The target was ferredoxin: MADLSLKWKQNMHGKMFVDQSCIACDACVLAAPDNFKMDEDEGHAFVSKQPASAEEEAACKEAMDGCPVEAIGDFGEQEEA

The starting antibody Fv, with its heavy chain (HC) and light chain (LC) each numbered sequentially: VH: QVQLVQSGGGLVKPGGSLRLSCAASGFTISKYLMSWIRQAPGKGLEWVSDINVRDGRTEYADFVKGRLTISRDNVKNSMYLHMNSLRVEDTAVYYCARYGRGFDVWGQGTLVTVSA VL: EIVMTQSPGTLSLSPGETATLSCRASQMVNKFILAWYQQRRGQAPRLLIYGASKRFTDTPDRFRGSGSGTDFILTISRLEPEDFAVYYCQYFYDGRATFGQGTKLEIK

All structures and outcomes here came from computed predictions, not from measurement.

The first candidate changed F to Y at LC position 32, in CDR-L1, and was predicted to be neutral. Both rings rested against target A27, L30, A31 and E62, all helical residues, while LC N30 lost its packing against E62. The added hydroxyl seemed to offer little, and the starting sequence remained the working design.

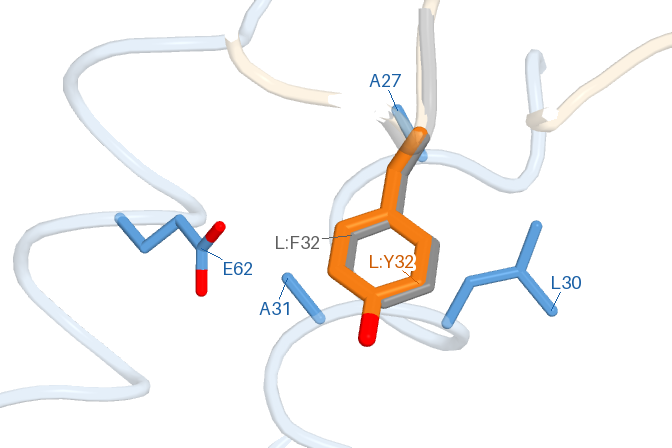
F to Y at LC position 32, with the old side chain gray, the new one orange, and target A27, L30, A31 and E62 blue. In every panel, a dashed line is a polar contact in that particular model; a bond that most other predictions lack is treated as absent in the text.

With L to D at HC position 33 and Y to W at LC position 50, predicted affinity fell sharply. HC L33 had packed against target V69, and the framework residue LC Y50 had grazed target C25 and D26. The candidate could not be placed reliably on the target. A carboxylate beside a valine may have been costly, but the bulkier tryptophan could also have been responsible.

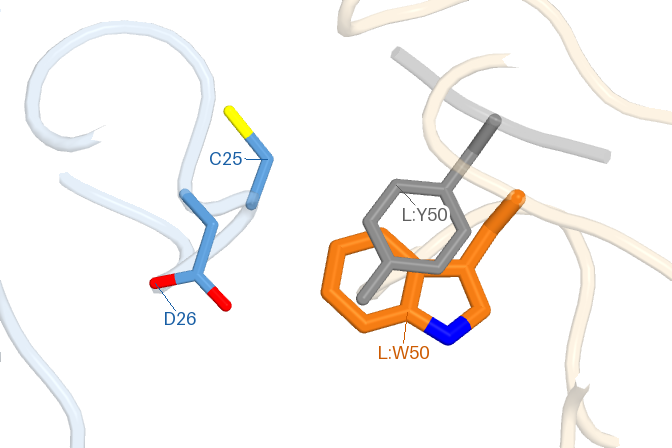
Y to W at LC position 50, with target C25 and D26.

Pairing Y to I at HC position 99 with N to D at LC position 30 was predicted to be deleterious. HC 99 moved from target P68 to I23, which HC V53 also reached, while HC L33 and N52 lost target V69. LC N30 had packed against target E62 and hydrogen-bonded to its backbone; aspartate instead put a negative charge near that glutamate. Repulsion plausibly contributed, alongside the HC rearrangement.

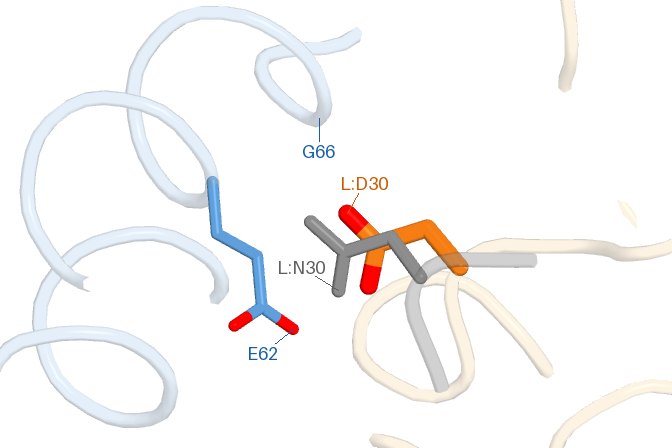
N to D at LC position 30, with target E62 and G66.

The next candidate combined R to W at HC position 101 with F to W at LC position 32, and its predicted affinity was lower. HC R101, in CDR-H3, had lain against target C25 and D26 and formed a salt bridge with D26. No dependable pose emerged. Tryptophan could not have supplied that charge pair, and at LC 32 it may have been too large for the helical patch.

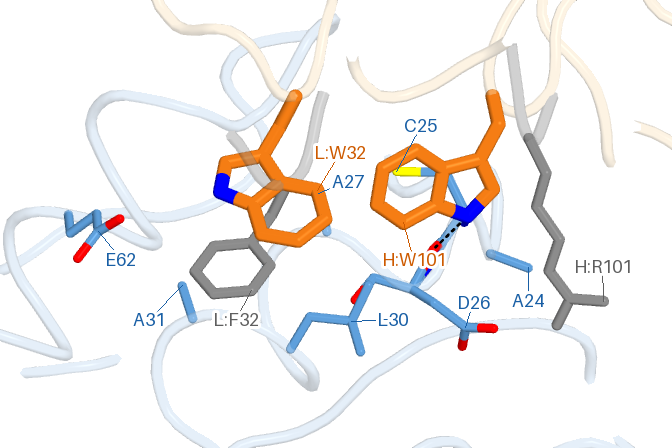
F to W at LC position 32 and R to W at HC position 101, with target C25, D26, A27, L30, A31 and E62.

Replacing D with R at LC position 94, in CDR-L3, left predicted affinity about the same. The aspartate had sat near the like charge of target E70, whereas arginine only brushed D65 and E70. Reversing the charge produced no salt bridge, and the original repulsion was perhaps mild. The aspartate stayed.

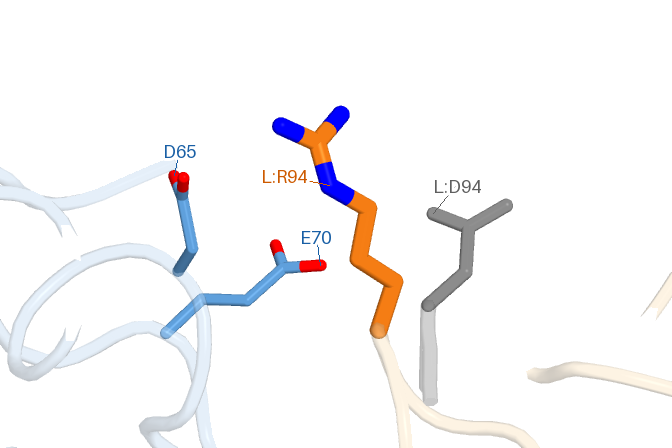
D to R at LC position 94, with target D65 and E70.

When R to H at HC position 57 came with Y to R at LC position 50, predicted affinity fell. Both original residues had made only glancing contact, HC R57 with target M1 and LC Y50 with target C25 and D26. The new complex was too uncertain to interpret, so the contacts did not explain the loss.

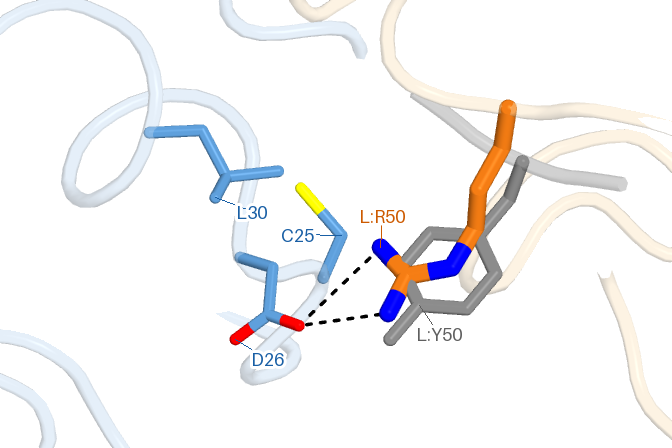
Y to R at LC position 50, with target C25, D26 and L30.

V to S at HC position 53, together with F to M at LC position 32, was predicted to be strongly deleterious. The valine had contacted target S21, and the phenylalanine had covered target A27, L30, A31 and E62. Losing a small nonpolar side chain and a flat ring may have weakened both contacts, though there was no trustworthy pose to confirm it.

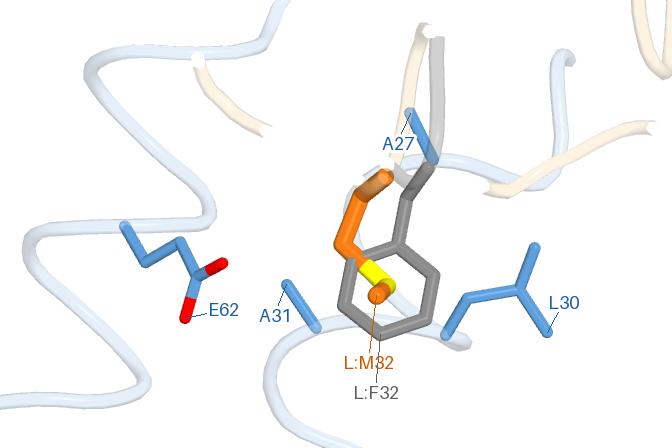
F to M at LC position 32, with target A27, L30, A31 and E62.

Another candidate made Y to K replacements at both HC position 99 and LC position 50. Its predicted affinity was much lower. The rings that had met target P68 and skimmed C25 and D26 were gone, and the binding orientation was unresolved. Adding positive charge was evidently not enough, even against a surface with several acidic residues.

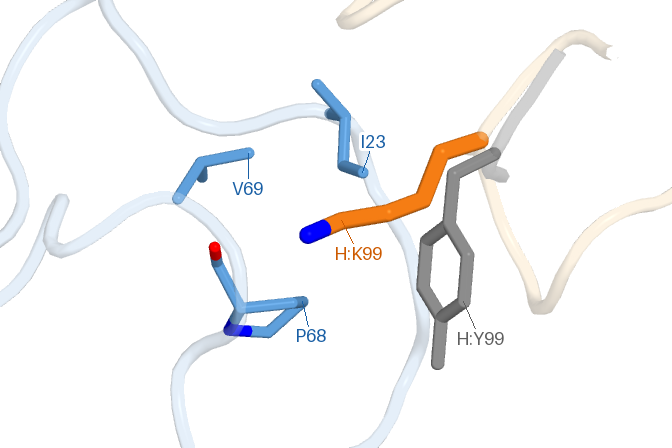
Y to K at HC position 99, laid onto the earlier design's pose, with target I23, P68 and V69.

With Y to H at LC position 50 and F to V at LC position 92, predicted affinity fell. LC F92 had rested on target P68, a contact that valine might have been too short to keep, while histidine changed the ring near target C25 and D26. Neither effect could be checked in a reliable model. The starting sequence was still the working design.

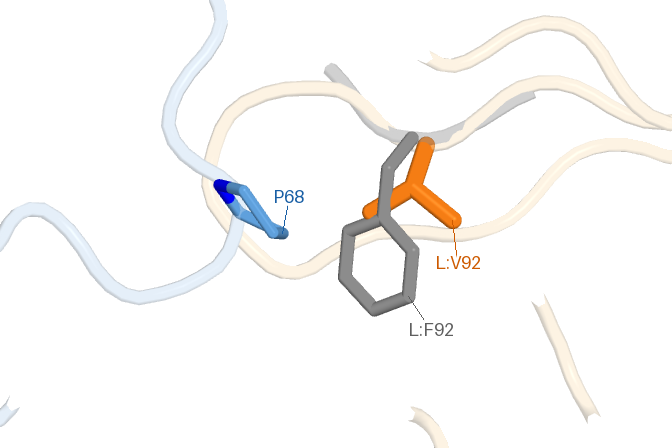
F to V at LC position 92, with target P68.

Y to P at HC position 32, in CDR-H1, was combined with F to Y at LC position 32, and predicted affinity rose. The pose shifted, and proline packed against target I23, which HC Y32 had hardly reached. HC L33 also met I23, and HC R54 hydrogen-bonded to the backbones of target C22 and G43. LC Y32 kept target A27, L30 and A31, but LC 30 and 32 lost their packing on E62, and HC N52 left V69.

Because the LC replacement alone had been neutral, the proline probably drove the gain, by itself or with the tyrosine, perhaps by constraining its loop. Both replacements entered the working design.

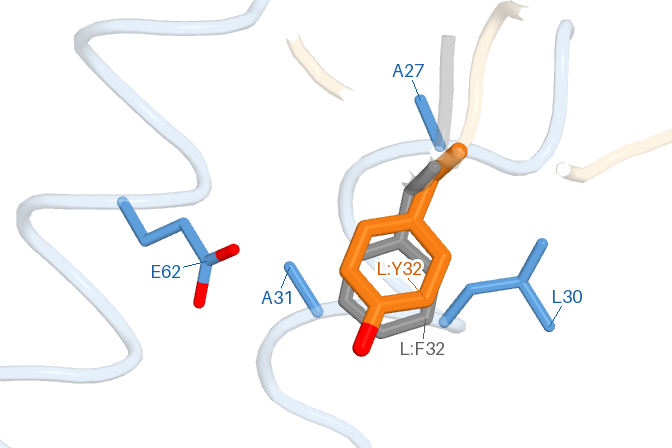
F to Y at LC position 32, with target A27, L30, A31 and E62.

K to Q at HC position 31 plus Y to R at LC position 32 made predicted affinity fall steeply. HC 31 went from having no consistent contact to grazing target I23 and A24. LC R32 still lay along target A27, L30 and A31 and added a salt bridge with E62. That bridge may have been a poor exchange for an aromatic face, although the HC replacement could have shared the blame. Neither was kept.

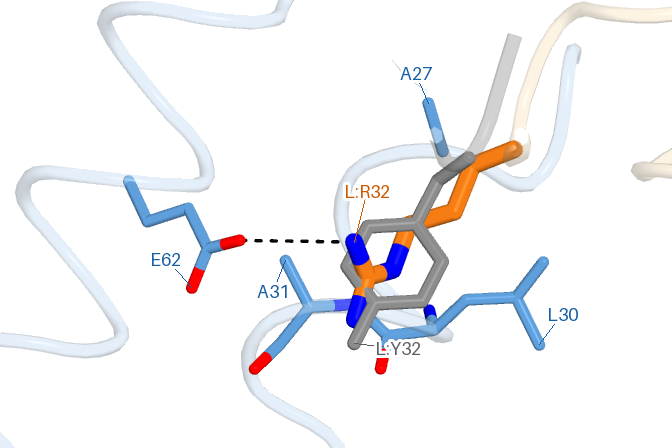
Y to R at LC position 32, with target A27, L30, A31 and E62.

The single replacement R to K at HC position 101 was predicted to be highly deleterious. Arginine had formed salt bridges with target D26 and E40, but lysine retained only D26. HC R54 also lost its hydrogen bonds to the target backbone. Since the charge was unchanged, the likely difference was the reach and breadth of the guanidinium group, which can span separate carboxylates.

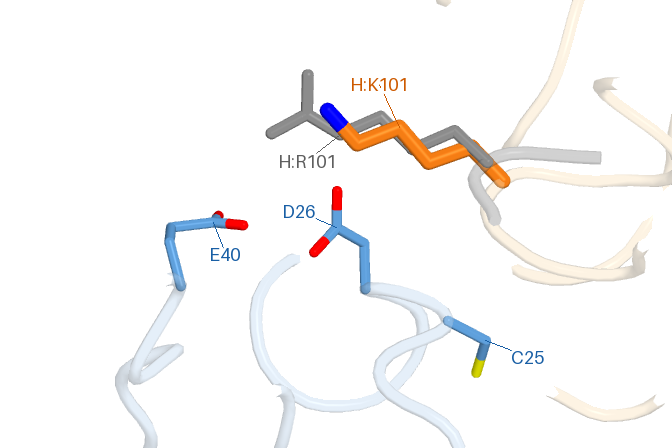
R to K at HC position 101, with target C25, D26 and E40.

A candidate with I to N at LC position 33 and G to F at LC position 95 had higher predicted affinity. LC I33 had packed against target A27 and P68; asparagine kept P68 and hydrogen-bonded to the backbone of G66. LC F95 preserved glycine's main-chain hydrogen bond with target P68 and added packing against V69. LC Y50 also gained contact with target L30. The new polar bond, the added nonpolar surface or both could have helped, and the pair was carried forward.

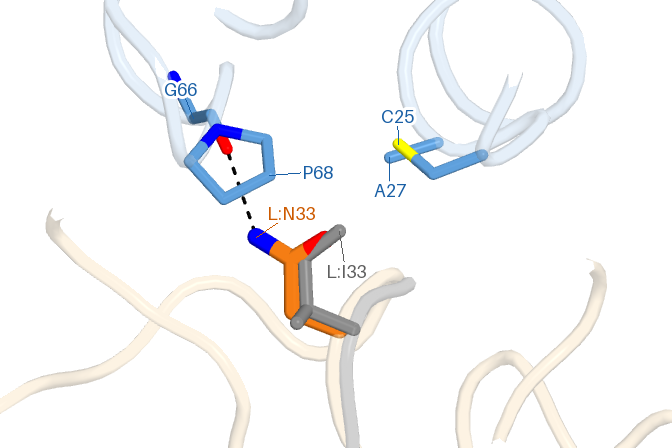
I to N at LC position 33, with target C25, A27, G66 and P68.

After Y to M at LC position 32, predicted affinity was far lower. In this working design the tyrosine spanned target A27, L30, A31 and E62, whereas methionine reached only A27 and L30. With no accompanying replacement, this was the clearest sign that the patch favored a broad ring over a flexible hydrophobic chain.

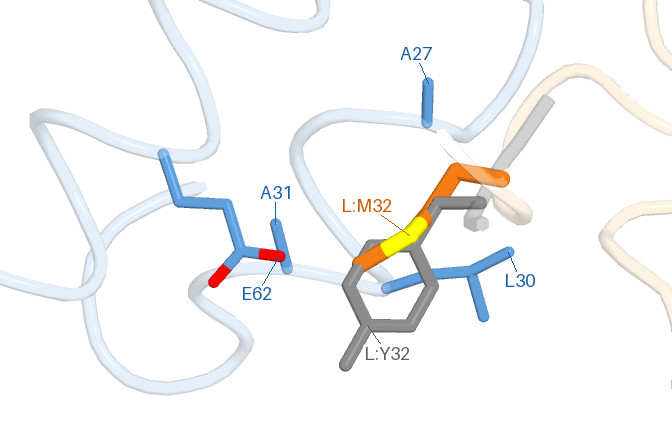
Y to M at LC position 32, with target A27, L30, A31 and E62.

Changing F to M at LC position 92 and F to L at LC position 95 was predicted to be deleterious. Methionine held target P68 but lost I23, while leucine kept both the P68 backbone bond and the V69 contact. HC R101 gained packing on target C25 as HC Y99 lost it, HC P32 left target I23, and HC K31 lost a hydrogen bond to the backbone of target A24. The contacts pointed more toward LC 92, without isolating it. Both phenylalanines stayed.

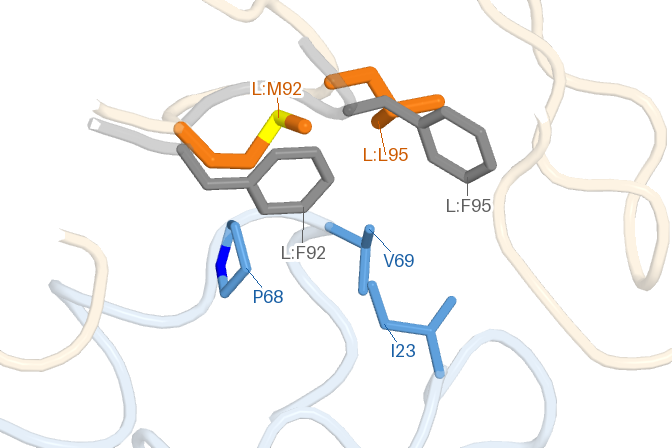
F to L at LC position 95 and F to M at LC position 92, with target I23, P68 and V69.

With G to I at HC position 100 and F to W at LC position 92, predicted affinity fell a long way. Tryptophan retained target I23 and P68, and HC 100 went from skimming target A24 and C25 to skimming A24 and E40. The pose moved: HC K31 traded its backbone bond with target A24 for packing and a salt bridge with E42, HC R54 traded its bond with target C22 for contact with Q20, and HC P32 lost target I23. Extra bulk at either site may have displaced the loops, and the pair was dropped.

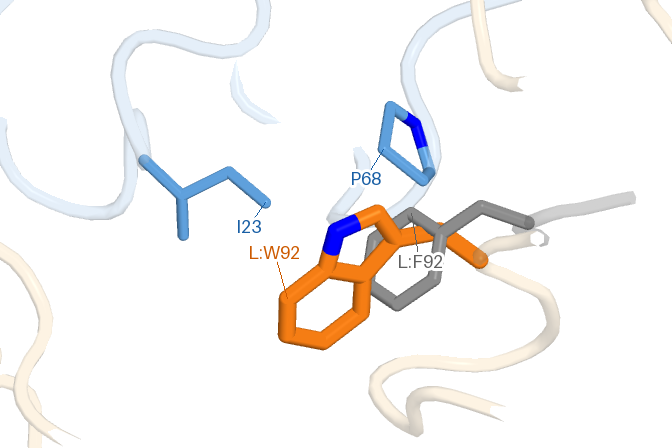
F to W at LC position 92, with target I23 and P68.

N to F at LC position 30 was predicted to be beneficial. By this stage asparagine packed only against target G66, while phenylalanine extended across A31, E62 and G66. Small alanine and glycine residues leave room for a ring to approach a helix, so broader packing was the likely reason. The replacement joined the working design.

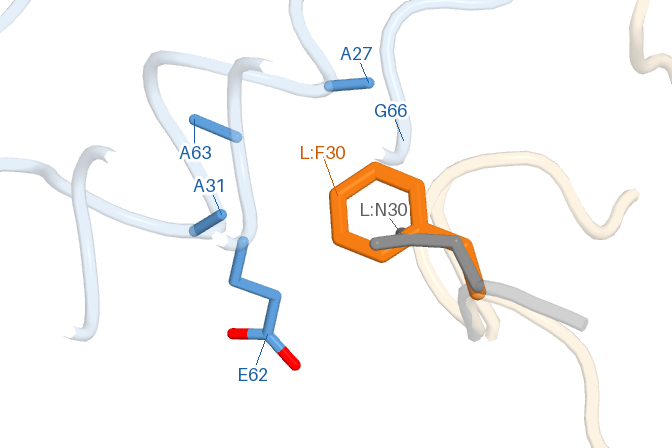
N to F at LC position 30, with target A27, A31, E62, A63 and G66.

Changing Y to F at LC position 32 left predicted affinity essentially unchanged. Either ring covered target A27, L30 and A31, again suggesting that the hydroxyl mattered little. The working design kept its tyrosine.

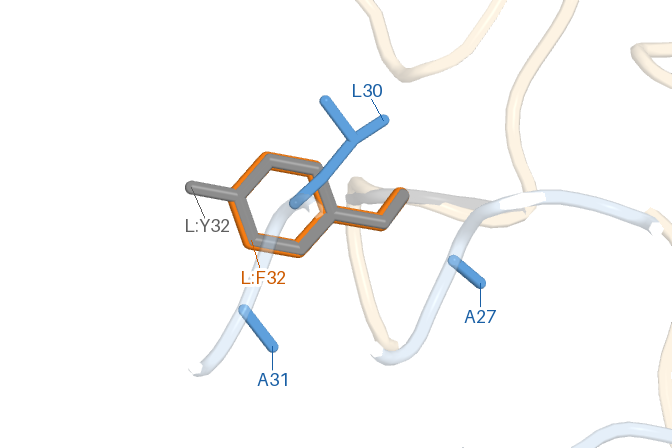
Y to F at LC position 32, with target A27, L30 and A31.

The best design overall carried HC P32 with LC F30, Y32, N33 and F95. Its interface was modelled with confidence, and its predicted affinity was far higher than that of the starting Fv.

Its sequence was: VH: QVQLVQSGGGLVKPGGSLRLSCAASGFTISKPLMSWIRQAPGKGLEWVSDINVRDGRTEYADFVKGRLTISRDNVKNSMYLHMNSLRVEDTAVYYCARYGRGFDVWGQGTLVTVSA VL: EIVMTQSPGTLSLSPGETATLSCRASQMVFKYNLAWYQQRRGQAPRLLIYGASKRFTDTPDRFRGSGSGTDFILTISRLEPEDFAVYYCQYFYDFRATFGQGTKLEIK

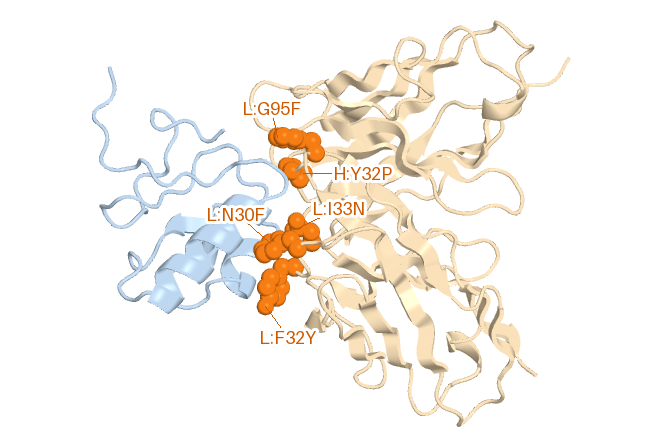
The whole final complex, with the target pale blue, the binder pale orange and the side chains that differ from the start as orange spheres.

Against this ferredoxin, the predictions favored aromatic coverage of the helical surface around A27, L30, A31, E62 and G66. That meant F at LC 30 and F or Y at LC 32, with LC Y50 and K54 also meeting target L30. Around target G66, P68 and V69, they favored the rings of LC F92, Y93 and F95, combined with hydrogen bonds to the target backbone from LC N33 and LC 93 to 95. On the HC side, they favored arginine at 101 to bridge target D26 and E40, with L33 and Y99 against target I23. HC P32 may have served mainly to shape its loop, since it was not among the final packing contacts.

The predictions argued most directly against lysine at HC 101 and methionine at LC 32. Evidence from paired replacements also cautioned against aspartate at LC 30 or HC 33, bulk at HC 100, and replacing HC Y99, LC Y50 or LC F92. No candidate that added positive charge raised predicted affinity, so the pattern they favored was to keep the existing arginine bridge and build close packing and backbone hydrogen bonds across the rest of the site.